Client: The target is a helix-turn-helix domain-containing protein from Mycobacteriales: MSTQRQPFAFAVPNPETRREIAQAVADGIPPEQLAAEFSISEATVRAYHSEFAGTQRRVQLLTADDREQILAGVRRGARSRYVRQYGEGVVDEICRAAGIPVD

My starting design is an 82-residue minibinder: PSPEELQERKQRRTRALYEIARGLVARYPEASDEELNELARPEIEELAREEGPEAEALLLPRFHKAMVMFKENLREKRRRAQ

Structure prediction before any mutation:
């Protein structure tokens, strides 16, 4: 996440805004409308949505034990171990669903 | 109603919420989150009425996130325009 001056930077630098764009597509907002609104390409909007959709599918496939394991680990300060195993997106969605702040 | 019909109704509601948020942020770029929530309240309540009383509890948080998203975009557009 920490990028200085870079050859590449996200078109939408705020990751929560990227997630909300993706959520908006999932909720039925046309990608072309979001592209125009945020001054980004439709391809970028679809990429954000594709990653979000993949994350949601992975979350849906988790067992109750998996979810409990992630939450317990995050609560005891071992978040990075679970991010390495499940990916940051999956861990964040599990925490968000449980009401744990995603910082 | 079928699962497909329920999903389509939810998508229409979400589109309406996004348009309310986009319009209010554009019209009142200096308004606080609280002021925008109050300006939106009658329209959100109307959307909730069409779907049932439980829908308002779901719609308000969704509106807030959309509103914040559009405010952030407006700030970024201003920053780029200097």
């Amino acid at each position: 996440m920490s990028t200085q001056r870079q050859p590449f930077a996200f078109a939408v630098p705020n990751p929560e805004t990227r997630r909300e764009i993706a959520q908006a597509v999932a909720d039925g907002i046309p990608p072309e409308q979001l592209a125009a609104e945020f001054s980004i390409s439709e391809a970028t909007v679809r990429a954000y949505h594709s990653e979000f959709a993949g994350t949601q599918r992975r979350v849906q496939l988790l067992t109750a034990d998996d979810r409990e394991q992630i939450l317990a680990g995050v609560r005891r300060g071992a978040r990075s171990r679970y991010v390495r195993q499940y990916g940051e997106g999956v861990v964040d969605e599990i925490c968000r669903a449980a009401g744990i702040p995603v910082d | 109603p079928s699962p497909e019909e329920l999903q389509e109704r939810k998508q229409r509601r979400t589109r309406a919420l996004y348009e309310i948020a986009r319009g209010l942020v554009a019209r009142y770029p200096e308004a606080s989150d609280e002021e925008l929530n109050e300006l939106a309240r009658p329209e959100i309540e109307e959307l909730a009425r069409e779907e049932g009383p439980e829908a308002e509890a779901l719609l308000l948080p969704r509106f807030h996130k959309a509103m914040v998203m559009f405010k952030e975009n407006l700030r970024e557009k201003r920053r780029r325009a200097q």

How does it sit?

Consultant: All structures and outcomes here are computed, not measured in an assay. The binder uses helices 1 and 3. On helix 1, Q11, T14, R15 and Y18 cover target A24 and D27 through P30, while E19 and R22 reach target Q33 and E37. On helix 3, R62 forms a salt bridge with target D27, and M69, F70 and N73 gather around target F38.

Client: Does N73Q make the binder stick better?

Consultant: No, predicted binding is worse. N73, on helix 3, hydrogen-bonds to the backbone of target E37 and rests against target F38. With glutamine, no reliable pose emerges. Its extra methylene may push the amide beyond its backbone partner.

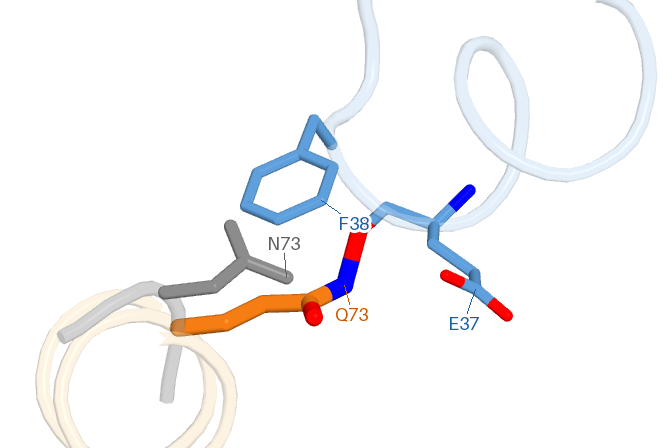
N73Q beside target E37 and F38, with the old side chain gray, the new one orange and target residues blue. Only one of the repeated predictions is pictured each time, with dashes for its possible hydrogen bonds; the text counts only contacts that most of the models share.

Client: Does the F70P, K77H, R80Q variant enhance binding?

Consultant: No, it sharply reduces predicted binding, leaving the pose uncertain. These helix 3 positions start with F70 against target E37 and F38, K77 bonded to target E37's backbone, and R80 grazing target A11. Proline could disrupt the helix, but its share is not isolated.

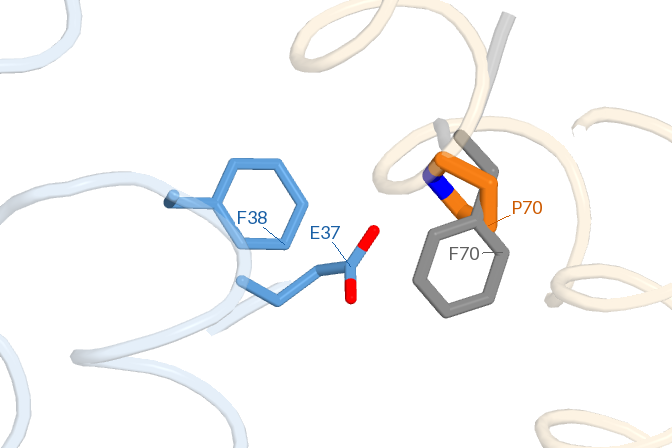
F70P, overlaid on the earlier pose, with target E37 and F38.

Client: Does E72R weaken the interaction?

Consultant: Yes, the modelled interaction weakens. E72, on helix 3, only brushes target N14 and T17, yet the arginine variant has no dependable placement. Such faint contacts do not explain the loss.

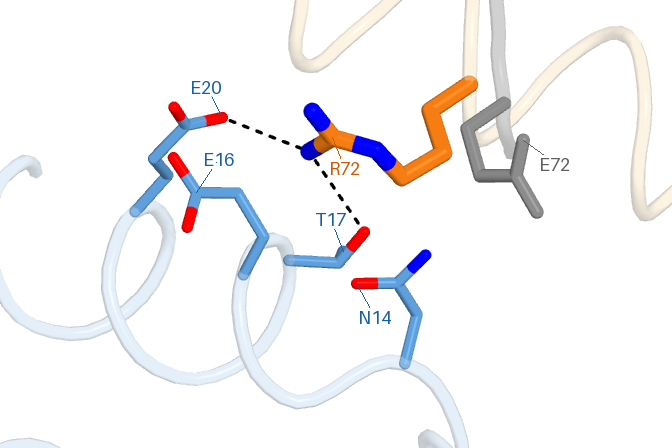
E72R with target N14, E16, T17 and E20.

Client: Would swapping the baseline for K65G improve our hit?

Consultant: Yes, a predicted improvement, making it the new baseline. K65, on helix 3, lies against target E20, which glycine hardly reaches. Meanwhile, binder Y18 gains a hydrogen bond to target D27. Removing the long side chain may let the helices settle differently.

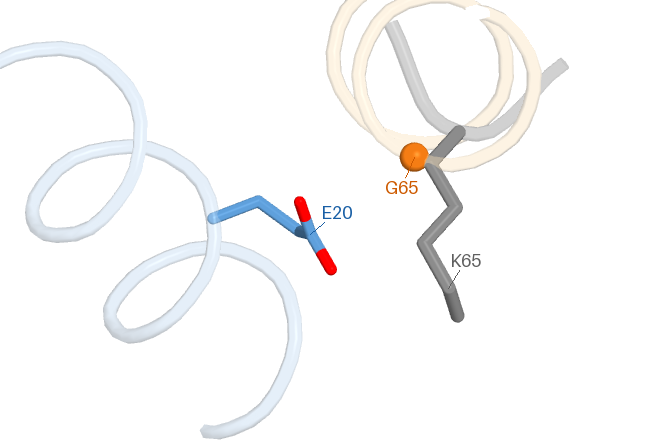
K65G beside target E20.

Client: Do Y18R, E72K and N73M confer improved recognition?

Consultant: No, predicted recognition worsens greatly, with no trustworthy pose. In the baseline, Y18 covers target A24 and I29 and bonds to target D27, while E72 is peripheral. Losing the aromatic ring could hurt, as could losing the N73 amide that holds the target's backbone.

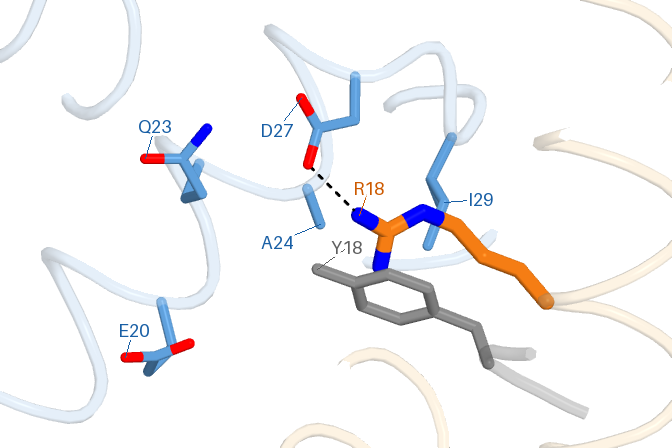
Y18R with target E20, Q23, A24, D27 and I29.

Client: Does E4K make it stick better?

Consultant: No, predicted binding stays roughly where it is, and E4 remains. Neither residue at this helix 1 position keeps contact with the target, which probably makes the charge reversal unimportant.

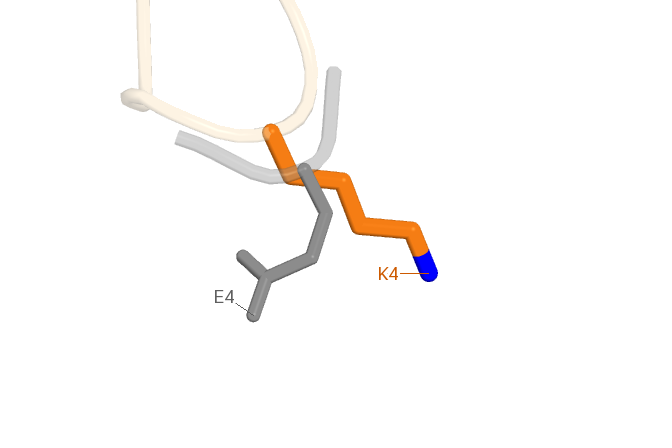
E4K, with no target residue near enough to draw.

Client: Does the E72L variant enhance binding?

Consultant: No, it reduces predicted binding. Leucine nestles against target E16 and T17, and binder M69 gains contact with target L34, but binder E19 and N73 lose their hydrogen bonds to the target. Since arginine also fares worse, glutamate may suit this polar edge. Added packing need not help.

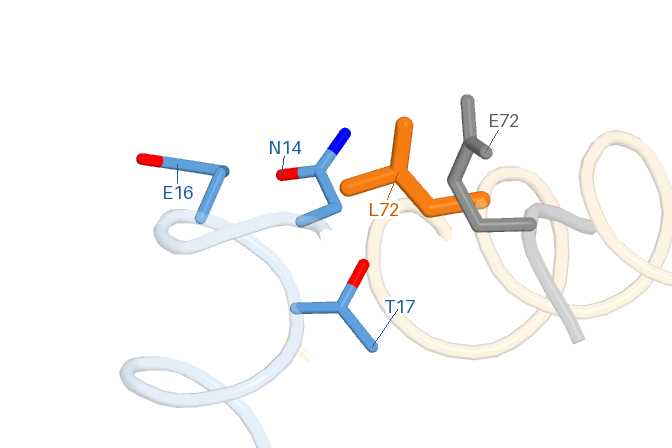
E72L with target N14, E16 and T17.

Client: Do Q11H, R15E and A16G weaken the interaction?

Consultant: No, the computed interaction tightens, and all three helix 1 substitutions join the baseline. Q11 has no lasting contact by now, whereas H11 meets target G28 and forms a backbone-to-backbone hydrogen bond with target D27. E15 keeps target I29 but gives up target P30, and position 16 makes no steady contact either way.

Binder Q7 and K10 also engage target D27, while Y18 and E19 lose hydrogen bonds. Helix 1 may be seating better where the target's helix turns into a loop, but no single substitution can take the credit.

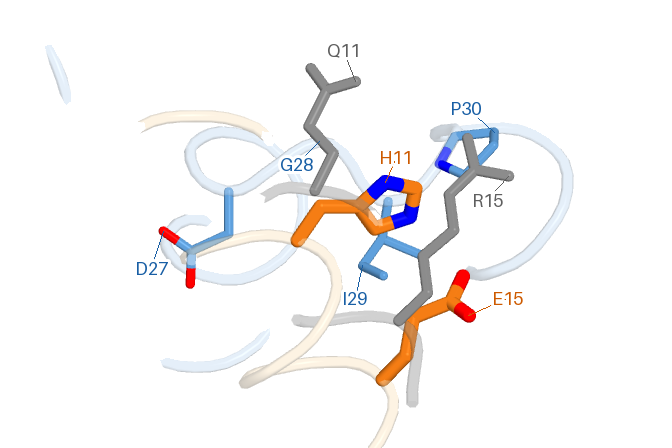
R15E and Q11H with target D27, G28, I29 and P30.

Client: Would swapping the baseline for R62T improve our hit?

Consultant: No, a large predicted setback. From helix 3, R62 forms salt bridges with target E20 and D27 and leans on target Q23. The threonine variant has no convincing pose, plausibly because a short, neutral side chain cannot span those acids.

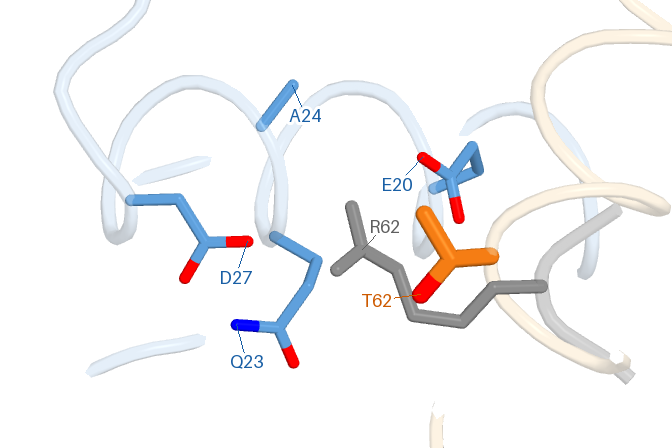
R62T, overlaid on the earlier pose, with target E20, Q23, A24 and D27.

Client: Do Q7R, M69F and F70K improve recognition?

Consultant: No, modelled recognition is far worse, and the placement is unresolved. Q7 normally bonds to the backbone of target A26 and D27, M69 fits among target T17, E20, I21 and F38, and F70 adjoins target E37 and F38. A rigid ring at 69 or a charge at 70 might spoil that packing, though the effects are entangled.

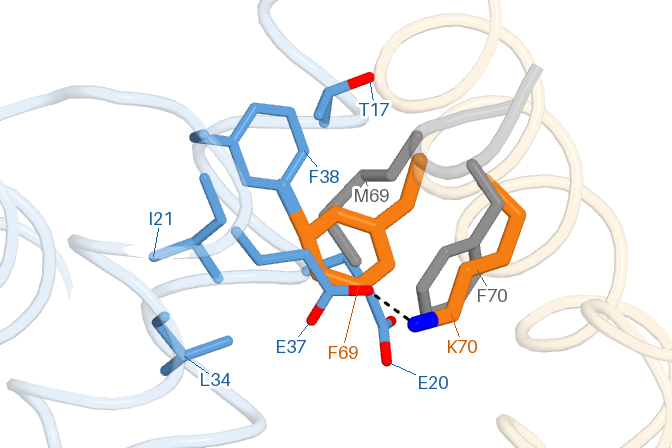
M69F and F70K with target T17, E20, I21, L34, E37 and F38.

Client: Does L58E make the binder stick better?

Consultant: Yes, it improves predicted binding and enters the baseline. Neither side chain at this helix 3 position steadily touches the target. Elsewhere, H11 gains target I29, E72 hydrogen-bonds to target N14, and M69 loses target I21. The benefit appears indirect, and the contacts leave its cause open.

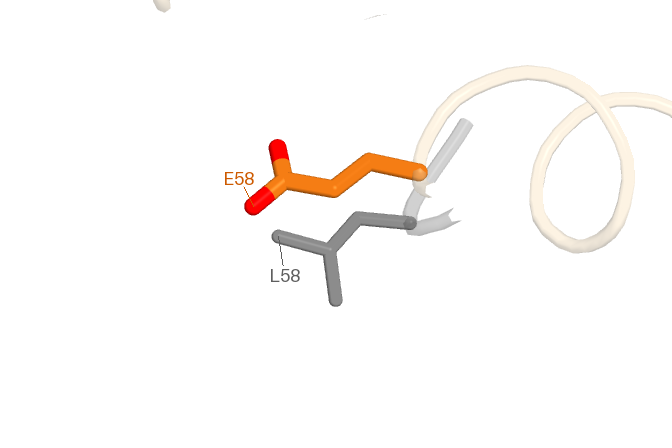
L58E, with no target residue near enough to draw.

Client: Does the Q7R, T14L, F70Q variant enhance binding?

Consultant: No, predicted binding falls steeply, and the pose shifts. R7 loses Q7's bonds to the target backbone. T14, on helix 1, touches target A24, D27 and I29 and hydrogen-bonds to that aspartate; leucine, lacking a hydroxyl, merely rests on target D27. Q70 bonds to target E37 but leaves target F38. Any of these losses could contribute.

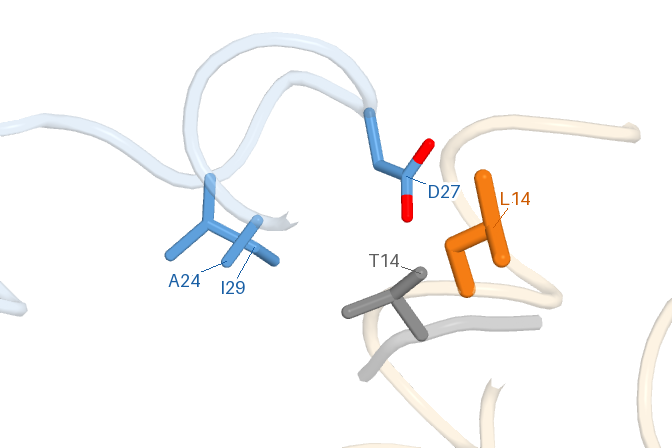
T14L with target A24, D27 and I29.

Client: Do Y18L, A66M and F70K weaken the interaction?

Consultant: Yes, the predicted interaction weakens. Y18 now hydrogen-bonds to target E20, which leucine cannot do; L18 instead meets target I29, L34 and F38. M66, on helix 3, only skims the target, as alanine does. K70 trades aromatic packing for a salt bridge with target E37. The new contacts apparently fail to repay those lost.

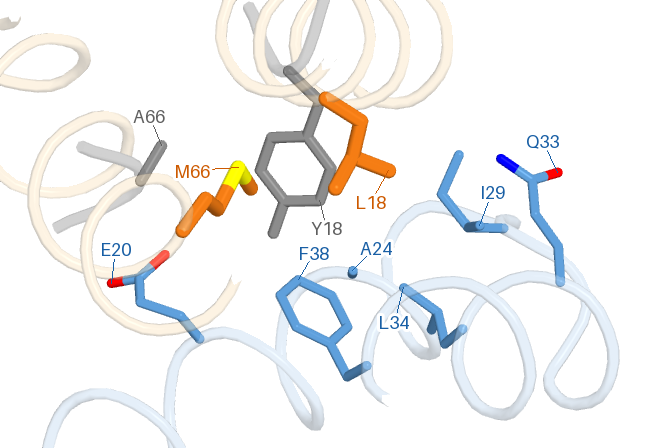
Y18L and A66M with target E20, A24, I29, Q33, L34 and F38.

Client: Would moving to T14N, F70L and N73M improve our hit?

Consultant: No, a major computed setback. N14 bonds to target D27's backbone but loses target A24 and I29. L70 has no steady contact, and M73 touches target E37 and F38 without asparagine's backbone bond. Hydrophobicity alone seems insufficient here, though the three substitutions cannot be separated.

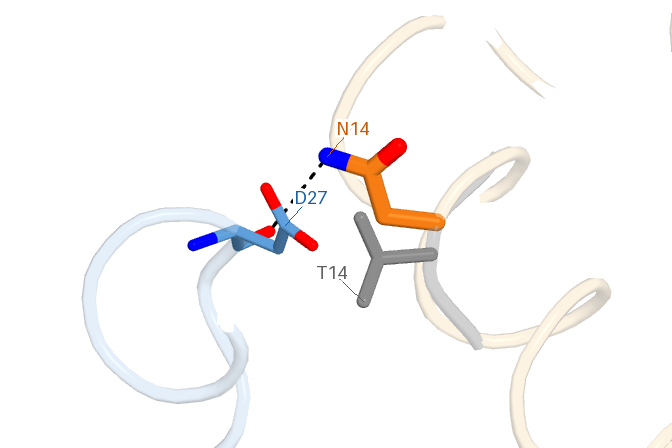
T14N beside target D27, with the old binder overlaid on the new pose.

Client: Does R22P confer improved recognition?

Consultant: No, predicted recognition worsens severely. R22 lies along target E37 and forms a salt bridge with it, while proline loses both interactions. It probably also distorts helix 1, since H11, E15 and Y18 each lose contacts.

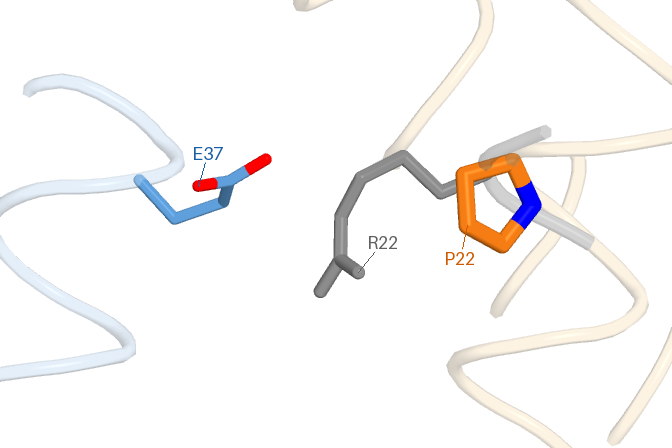
R22P beside target E37.

Client: Do Q7N, E15S and F70R make it stick better?

Consultant: No, expected binding is much worse, with no credible pose. The shorter N7 may miss the backbone of target A26 and D27, S15 may fall short of target I29, and R70 puts a charge where a ring meets target F38. Which matters most is unknown.

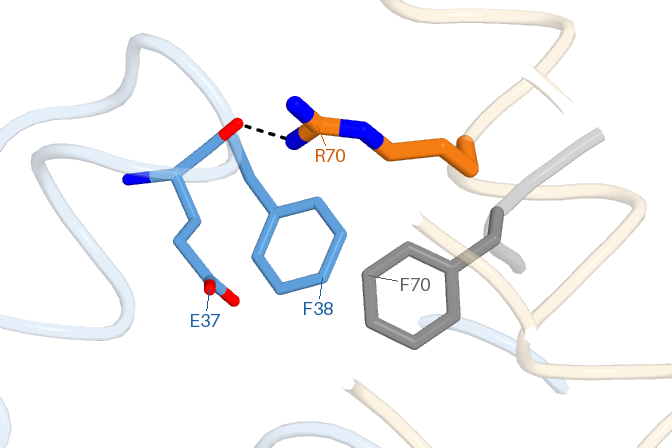
F70R with target E37 and F38.

Client: Does the H11L, R22N, R62N variant enhance binding?

Consultant: No, it greatly reduces predicted binding, and no pose is well supported. H11 normally sits against target D27 through I29. Neutral asparagines cannot reproduce the salt bridges from R22 to target E37 or from R62 to target E20 and D27. That likely contributes, in keeping with R62T.

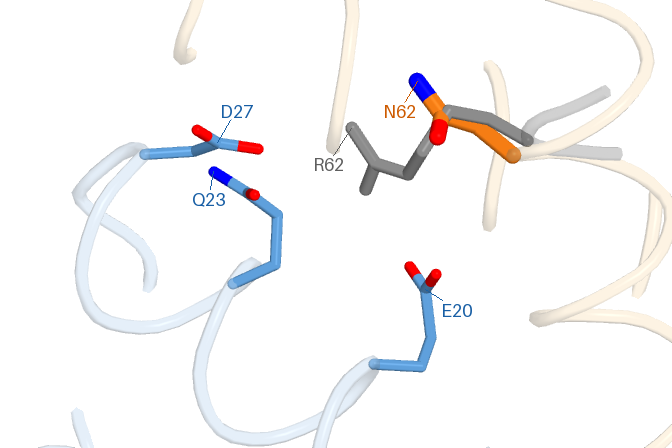
R62N, overlaid on the earlier pose, with target E20, Q23 and D27.

Client: Which design comes out best overall?

Consultant: The one carrying Q11H, R15E, A16G, L58E and K65G, whose predicted binding is far better than the starting design's and whose interface is modelled with confidence: PSPEELQERKHRRTEGLYEIARGLVARYPEASDEELNELARPEIEELAREEGPEAEAELLPRFHGAMVMFKENLREKRRRAQ

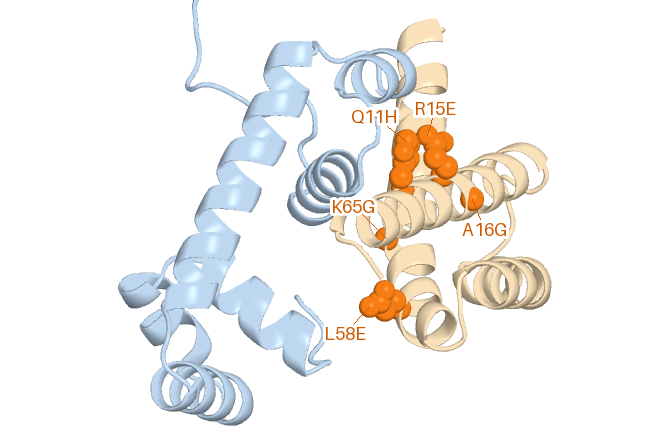
The final complex, with the target pale blue, the binder pale orange and side chains that differ from the start as orange spheres.

Client: What does this target want from a binder?

Consultant: The predictions favor arginines facing its acids: R62 for target E20 and D27, and R22 for target E37. Around target F38, they favor flexible M69, aromatic F70 and the short amide of N73, with E72 hydrogen-bonding to target N14 and T17 nearby.

On helix 1, they favor Q7's amide, H11 and compact, polar T14 around target A26 through I29, plus Y18, whose ring and hydroxyl serve target A24 and E20. Evidence for these four, M69 and F70 comes only from combined substitutions. Glycine at 65 and glutamate at 58 each help despite little or no direct contact.

The predictions argue against proline in the contacting helices, shortening the arginines, lengthening N73, putting arginine or leucine at 72, and trading F70's ring for a polar contact with target E37.